Engineer: The target is a DUF551 domain-containing protein from Morganella morganii: MNTNMVRLRKDTAPGRPEFAADCRTRHRQKEMKMEWIKCSEKMPEDRSGVLLWDADIEEVISGHYSHKTQLFYHHGHLIENEITHWCMPPQPPDGG

The starting antibody Fv is: VH: QVQLQQPGTELVKPGASVKLSCKASGYTDKKYNVHWVKQRPGQGLEWIGHINFSSDRINYNEKFKRMATLTVDKSSSTAYMQLSSLTSEDSAVYYCARHTVSPREGSTYWGQGTSVTVSS VL: EIQMTQTTSSLSASLGDRVTISCRASQDVFLFINWYQQKPDGTVKLLIYYTDKLESGVPSRFSGSGSGTDYSLTISNLEQEDIATYFCQQYVGFQPTFGGGTKLEIK

Predicted structure:
Amino acid sequence: MNTNMVRLRKDTAPGRPEFAADCRTRHRQKEMKMEWIKCSEKMPEDRSGVLLWDADIEEVISGHYSHKTQLFYHHGHLIENEITHWCMPPQPPDGG
Amino acid sequence: QVQLQQPGTELVKPGASVKLSCKASGYTDKKYNVHWVKQRPGQGLEWIGHINFSSDRINYNEKFKRMATLTVDKSSSTAYMQLSSLTSEDSAVYYCARHTVSPREGSTYWGQGTSVTVSS
Amino acid sequence: EIQMTQTTSSLSASLGDRVTISCRASQDVFLFINWYQQKPDGTVKLLIYYTDKLESGVPSRFSGSGSGTDYSLTISNLEQEDIATYFCQQYVGFQPTFGGGTKLEIK
């Protein structure tokens, strides 16, 4: 299982312990971590753009899931490889 | 430029086996699937199966599973299909084709095909 | 398995003509249709994927359309190099299947 994606958005570290008491909801929203979701547990929403773990080539690729065919695609091409995990991509960078 | 090289012809006796090759050139990586497709004279195309060049994971058309065996040799960039217990119905052109979703190199390229003749 | 049917096995047309090649699936294929060109020397190329998207390097005189079970490849302004057999192929399931092909000749 690849967990590299869990370290996104570390530059806004309000990770101070004192917020754990009653600020947990705000902390989680502010420091939401992206976690790989197993395809065996849950599939993405139909045609939602997602990041995929391609277990055949051991790379992260982009694509979407079709609930009609129960297969993954990238720009109209079938992804024939074994996709074991997915996650939502990070938000676009700030307009900076 | 991507190229898939296949021998032009193979002559085989009934009941024997043949091992067909498909050599890739022009690629910088080996992260693709190799498909095999059968075409009898004047007939359509039948998908036999595919093998992932990186993982060796294979999917077969059930119709061919008992006679076809797919392998890869990463050091020579060559995919192989062995066909066993051949009959005259196995005389056909056999194509290999490469498929990937990589944006750099396109999605699908075909070899020129190998004409297999099974004769007594 | 999903059967792909091209009822027209051969077709003759003149240079400059517009021709349409039809393909019917035995069930909905949700636009997951490829079109291939097989030249007389046996060379095969992908022309169209996902019903109507041109593969890189394919002339714009080739186009695709369809939905549900009925799909078409259209070739406008026929050229000599378009002499070939054209195949449709579905990829909605694990096992792709092909139509029987339509042989195009130019008179």
């Amino acid at each position: 299982m690849n967990t590299n994606m869990v370290r996104l958005r570390k530059d806004t570290a309000p990770g101070r312990p004192e917020f754990a008491a009653d600020c947990r909801t705000r902390h989680r929203q502010k420091e939401m971590k992206m976690e790989w979701i197993k395809c065996s547990e849950k599939m993405p929403e139909d045609r939602s753009g997602v990041l995929l773990w391609d277990a055949d080539i051991e790379e992260v690729i982009s694509g979407h899931y079709s609930h009609k065919t129960q297969l993954f695609y990238h720009h109209g091409h079938l992804i024939e490889n074994e996709i074991t995990h997915w996650c939502m991509p990070p938000q676009p960078p700030d307009g900076g | 430029q991507v190229q898939l090289q296949q021998p032009g012809t193979e002559l085989v006796k009934p009941g024997a086996s043949v091992k067909l090759s498909c050599k890739a050139s022009g690629y910088t990586d080996k992260k693709y699937n190799v498909h095999w497709v059968k075409q009898r004279p004047g007939q359509g195309l039948e998908w036999i199966g595919h093998i992932n060049f990186s993982s060796d994971r294979i999917n077969y058309n059930e119709k061919f599973k008992r006679m076809a065996t797919l392998t890869v040799d990463k050091s020579s960039s060559t995919a192989y299909m062995q066909l066993s217990s051949l009959t005259s119905e196995d005389s056909a052109v056999y194509y290999c084709a490469r498929h990937t979703v990589s944006p750099r190199e396109g999605s699908t390229y075909w070899g020129q095909g190998t004409s297999v003749t099974v004769s007594s | 398995e999903i059967q792909m049917t091209q009822t027209t096995s051969s077709l003759s047309a003149s240079l400059g003509d517009r021709v349409t090649i039809s393909c019917r699936a035995s069930q909905d294929v949700f636009l997951f249709i490829n079109w291939y060109q097989q030249k007389p020397d046996g060379t095969v190329k992908l022309l169209i994927y996902y019903t109507d998207k041109l593969e890189s390097g394919v002339p714009s005189r080739f186009s695709g359309s369809g939905s549900g079970t009925d799909y078409s490849l259209t070739i406008s302004n026929l050229e000599q190099e378009d002499i070939a057999t054209y195949f449709c192929q579905q990829y909605v399931g694990f096992q792709p299947t092909f139509g029987g092909g339509t042989k195009l000749e130019i008179k």

Where do they meet?

Analyst: VH faces target D56 to E59 and I79 to E82, while VL covers K68, T69, Y73 and G76 to L78. Numbering is sequential along each chain, and antibody residues carry a VH or VL label. All structures and outcomes here are computed, not measured. Each step is compared with the template, the best design so far.

Engineer: VH R57 in CDR-H2 forms a salt bridge with target D56, hydrogen-bonds to the E80 backbone and touches N81 and E82. Does R57S preserve, improve or reduce binding?

Analyst: Predicted binding is preserved, and the template stays. Serine makes no lasting contact, but the pose shifts, and new contacts with target H77, I61 and S66 may compensate.

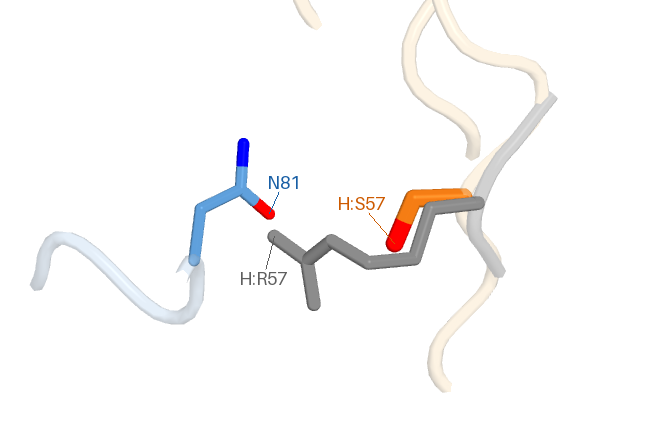
VH R57S near target N81, with the old binder overlaid on the new pose; close-ups show old side chains gray, new ones orange and target residues blue. These views use one predicted model apiece and draw its polar contacts as dashes; the text follows the consensus of the predictions, so the two can differ.

Engineer: VL F30 rests against target K68, and VL V92 against T69. Would F30Y with V92L impair recognition?

Analyst: Yes, it is predicted to, so both are dropped. Both contacts persist and VL L92 adds a backbone hydrogen bond to target Y73, which leaves the loss unexplained.

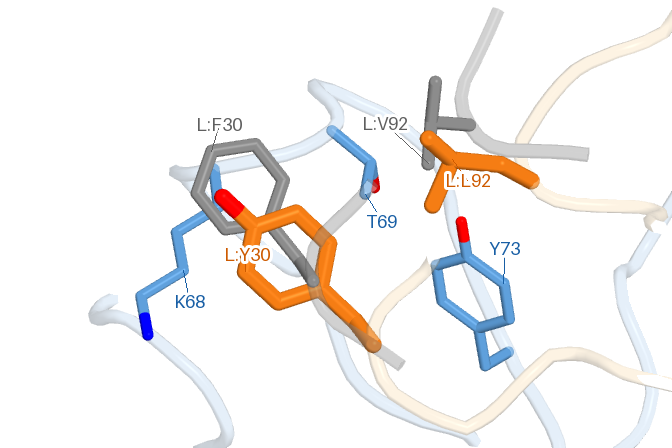
VL F30Y and V92L with target K68, T69 and Y73.

Engineer: VL F32 in CDR-L1 lies against target T69 and Y73. With F32Y, is the complex more or less stable?

Analyst: More stable in the model, and F32Y enters the template. The ring keeps the same partners. Its hydroxyl may suit the polar surroundings, though no new bond appears at this step.

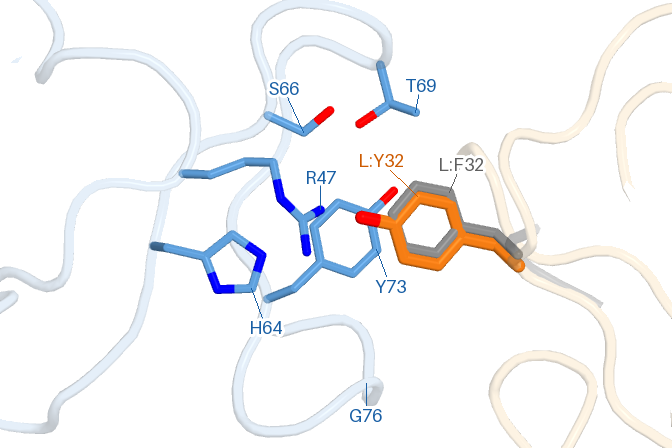
VL F32Y among target R47, H64, S66, T69, Y73 and G76.

Engineer: VH S54 touches target I57. What does S54R do to binding?

Analyst: Predicted binding holds level, so it is not adopted. Arginine keeps the I57 contact, bonds to the target D56 backbone and forms a salt bridge with E58. The cost of desolvating those charges may cancel the gain.

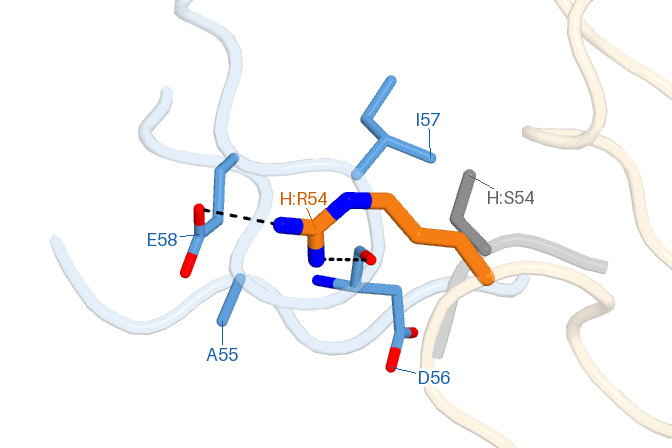
VH S54R beside target A55 to E58.

Engineer: Now VH S54R comes with VL Y91D. That CDR-L3 tyrosine contacts target Y73, H77 and L78 and bonds to the G76 backbone. Is it true that the pair impairs recognition?

Analyst: Not true; predicted recognition improves, and both join the template. VH R54 repeats its contacts. VL D91 touches target L78 and bonds through its backbone to Y73, while VL Y32 gains a hydrogen bond to H64. Since S54R alone is neutral, Y91D probably matters, though it may need its partner.

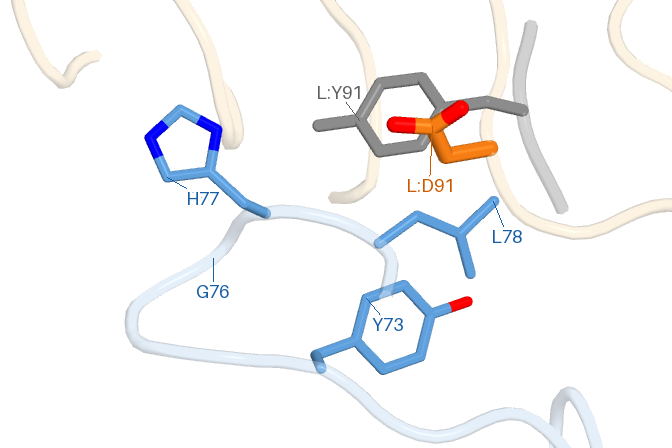
VL Y91D with target Y73, G76, H77 and L78.

Engineer: VL E55 only grazes target H77. Would E55Y make the complex more or less stable?

Analyst: About equally stable by prediction, so it is left out. Tyrosine finds no lasting partner, which suggests a peripheral position.

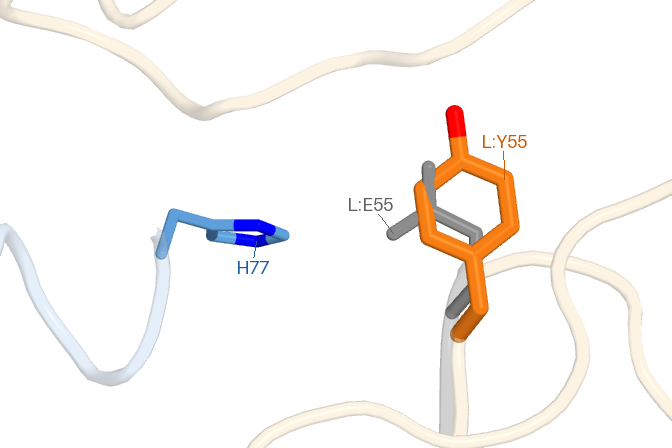
VL E55Y near target H77.

Engineer: Framework residue VL Y49 sits against target G76 and H77. Is binding preserved, improved or reduced after Y49F?

Analyst: Preserved in the model, with no change of template. Phenylalanine keeps both contacts, so the hydroxyl seems dispensable.

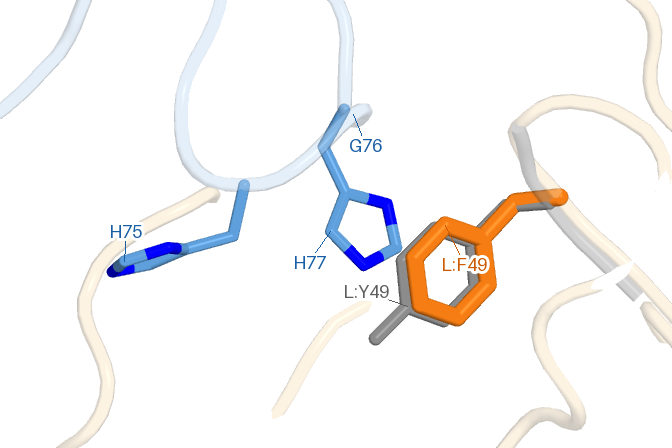
VL Y49F beside target H75, G76 and H77.

Engineer: VH N33 hydrogen-bonds to target E80 and N81, and VH H99 also bonds to E80. Would N33Y with H99S impair recognition?

Analyst: Yes, the predicted loss is large, and neither is kept. VH Y33 merely touches E80, and VH S99 makes no stable contact. VH H50 gains a bond to E80, but the VH K31 salt bridge to E59 goes. Stripping two donors from the E80 carboxylate is a likely cause, though the mutations cannot be separated.

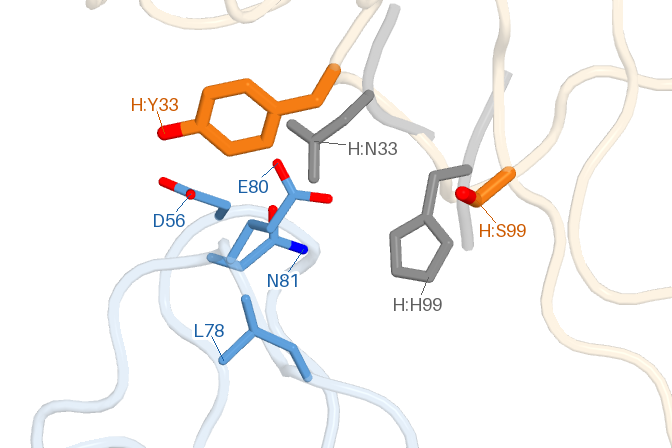
VH N33Y and H99S with target D56, L78, E80 and N81.

Engineer: VH N52 touches target D56 and hydrogen-bonds to N81. More stable or less with N52F?

Analyst: Less stable, as modelled, so asparagine stays. The ring contacts target D56, E80 and N81 but cannot replace the bond. VH N33 also loses its bond to N81, and VH S55 and R57 their packing on D56, suggesting that bulk disrupts this polar cluster.

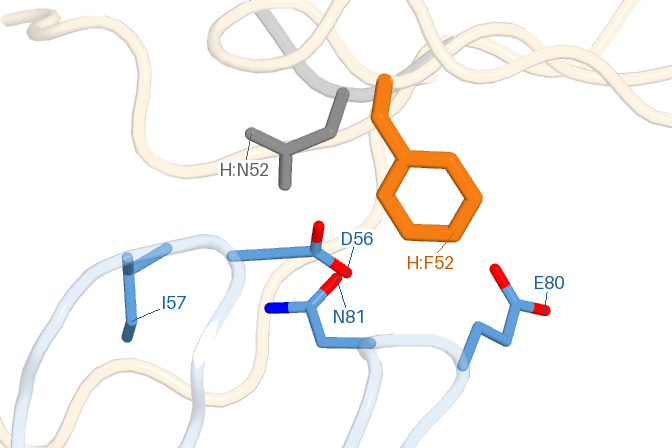
VH N52F among target D56, I57, E80 and N81.

Engineer: VH G106 in CDR-H3 has no consistent target contact. How does binding respond to G106S?

Analyst: It is predicted to improve, and the template takes G106S. Serine meets target H77. VH P103 and R104 now engage E59, the latter by a salt bridge, and VH K31 bonds to the I57 backbone. Replacing a flexible glycine may settle the loop.

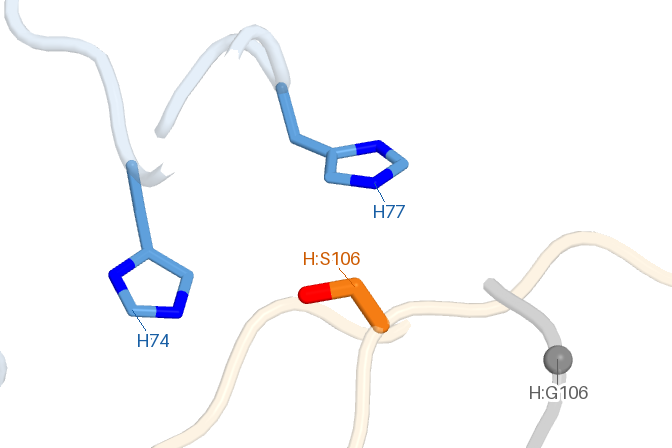
VH G106S near target H74 and H77, with the old binder overlaid on the new pose.

Engineer: VL Y50 hydrogen-bonds to target R47 and covers G76. Is it true that Y50F impairs recognition?

Analyst: Not true; predicted recognition stays steady, as does the template. The G76 contact remains, and the lost R47 bond apparently contributes little.

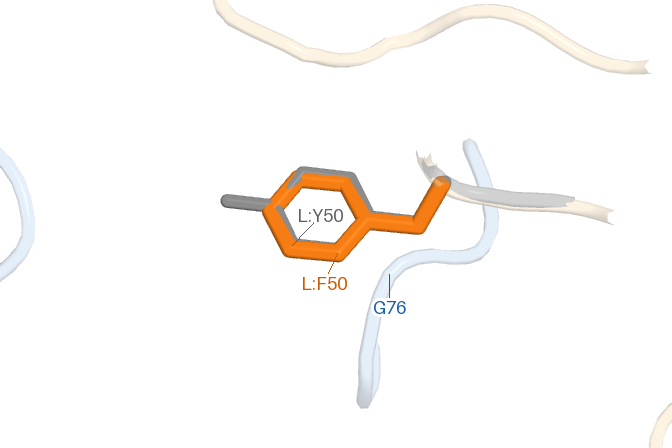
VL Y50F at target G76, with the old binder overlaid on the new pose.

Engineer: Back to VL Y49, which in this template touches target H77. Is the complex more or less stable with Y49H?

Analyst: About equally stable in the prediction, so tyrosine stays. Histidine contacts target G76 and H77 and bonds to H77 and the H75 backbone. It seems to be just another acceptable ring.

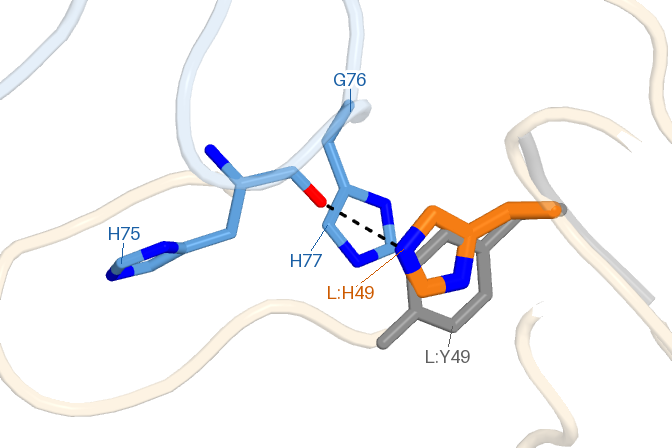
VL Y49H beside target H75, G76 and H77.

Engineer: What about VL Y49F with VL V92L, at the contacts with target H77 and T69? Preserved, improved or reduced?

Analyst: Predicted binding is reduced, and the pair is discarded. Both contacts survive, but VH H99 loses its bond to target E80. Y49F alone is neutral on an earlier template, and V92L features in both this loss and the one with F30Y, so leucine is the likelier cause.

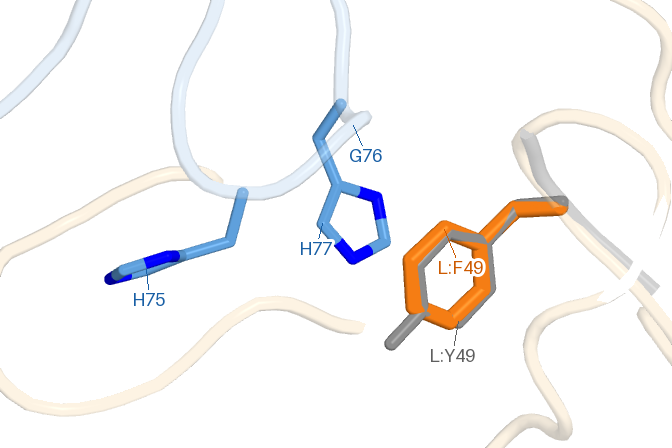
VL Y49F with target H75, G76 and H77.

Engineer: Would VL Y49D, replacing the ring against target H77, impair recognition?

Analyst: Yes, in the model, so it is not carried forward. Aspartate touches H77 and hydrogen-bonds to it, while VH P103 loses contact with E59. A short acid probably substitutes poorly for a flat ring here.

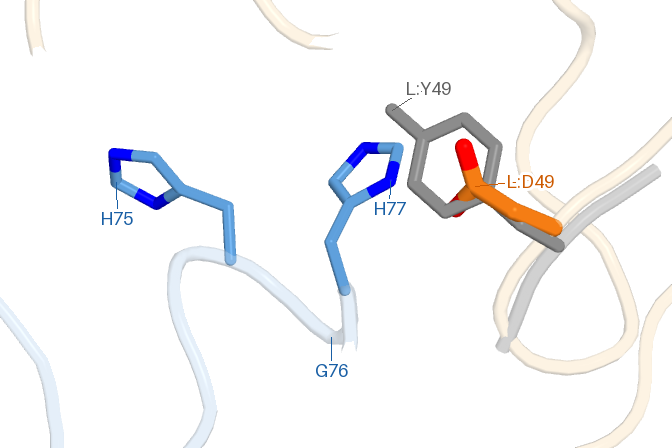
VL Y49D beside target H75, G76 and H77.

Engineer: VH K31 bonds to the target I57 backbone, touches I57 and E59, and forms a salt bridge with E59. With K31R, plus VL Y49E at the H77 contact, is the complex more or less stable?

Analyst: Far less stable by prediction, and both are dropped. Arginine keeps the salt bridge but loses the backbone bond. Glutamate still touches target H77, but VH V101 and S106 let go of it. The result fits an acid being unwelcome at VL 49, though either mutation could contribute.

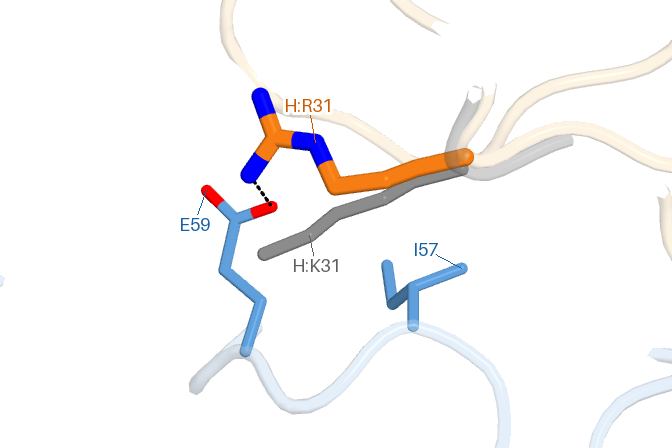
VH K31R with target I57 and E59, with the old binder overlaid on the new pose.

Engineer: VH R57 contacts target D56 and E80 to E82, and VL Y50 contacts R47 and G76. What do R57G and Y50K together do to binding?

Analyst: They reduce predicted binding, so the template stands. Glycine only brushes target D56, lysine keeps G76 without the R47 bond, and VH N52 loses its bond to N81. Given the neutral R57S and Y50F, glycine's flexibility or the missing ring may be responsible, but neither is isolated.

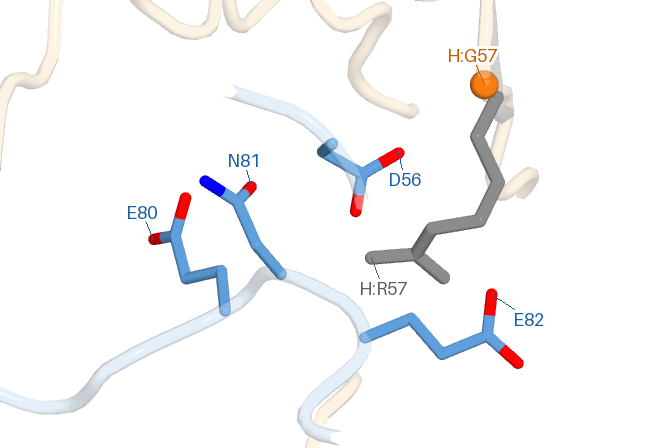
VH R57G with target D56, E80, N81 and E82.

Engineer: VL G93 makes faint contact with target L71. Does G93A impair recognition?

Analyst: No, predicted recognition is steady, and glycine is retained. Alanine's contact is just as faint, so the methyl seems to add little.

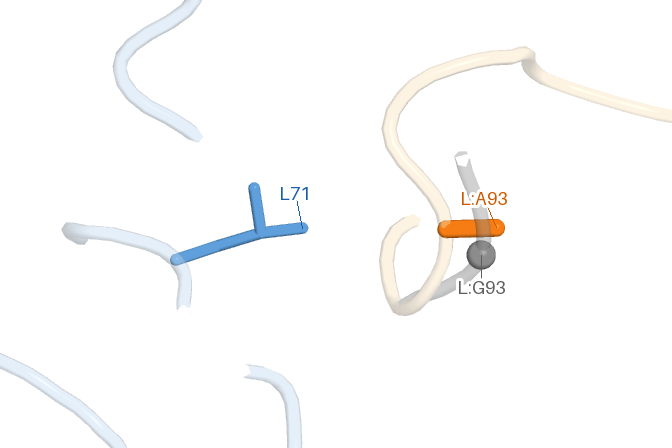
VL G93A near target L71.

Engineer: VH R54 bonds to the target D56 backbone, touches I57 and forms a salt bridge with E58. More stable or less with R54H?

Analyst: About equally stable, as computed, and arginine stays. Histidine touches target I57 and hydrogen-bonds to E58, so the salt bridge appears optional.

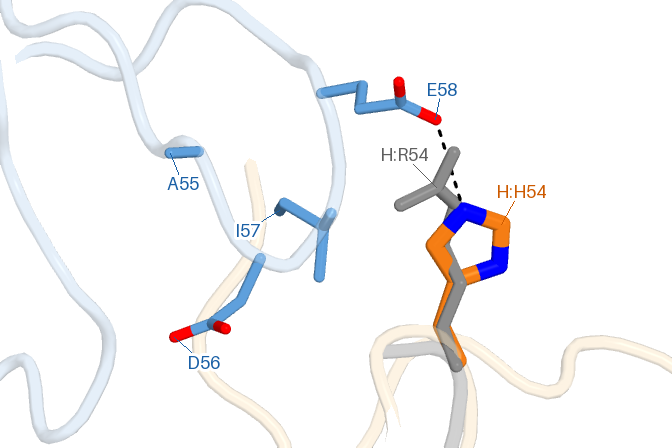
VH R54H beside target A55 to E58.

Engineer: Which design comes out best?

Analyst: The one carrying VH S54R and G106S with VL F32Y and Y91D. It is predicted to bind far better than the start, with a confidently modelled interface: VH: QVQLQQPGTELVKPGASVKLSCKASGYTDKKYNVHWVKQRPGQGLEWIGHINFRSDRINYNEKFKRMATLTVDKSSSTAYMQLSSLTSEDSAVYYCARHTVSPRESSTYWGQGTSVTVSS VL: EIQMTQTTSSLSASLGDRVTISCRASQDVFLYINWYQQKPDGTVKLLIYYTDKLESGVPSRFSGSGSGTDYSLTISNLEQEDIATYFCQQDVGFQPTFGGGTKLEIK

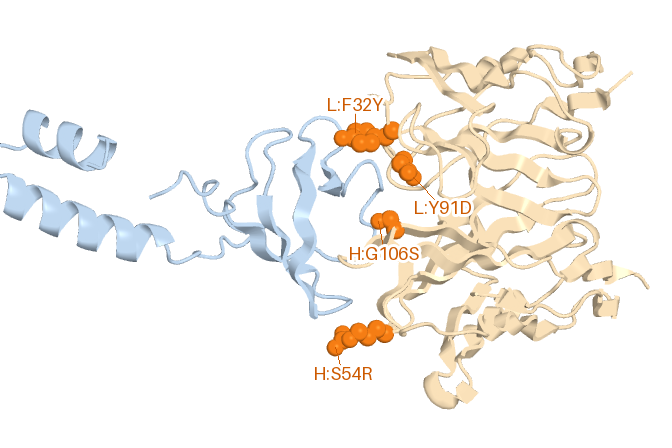
The final complex, with the target pale blue, the binder pale orange and side chains that differ from the start as orange spheres.

Engineer: What does this target want from a binder?

Analyst: The predictions favor compact hydrogen-bonding side chains around target E80 and N81, supplied by VH N33, H35, N52 and H99. VH K31 and R104 pair with target E59, whereas the charges at VH 54 and 57 are individually replaceable. Serine at VH 106 meets target H77 and seems to support CDR-H3.

In VL, they favor tyrosine at 32, which in the final model bonds to target R47 and H64, a ring at 49 against H77, and aspartate at 91, at least alongside VH R54. They argue against a bulky ring at VH 52, replacing VH N33 and H99 together, acids at VL 49 and, less certainly, leucine at VL 92.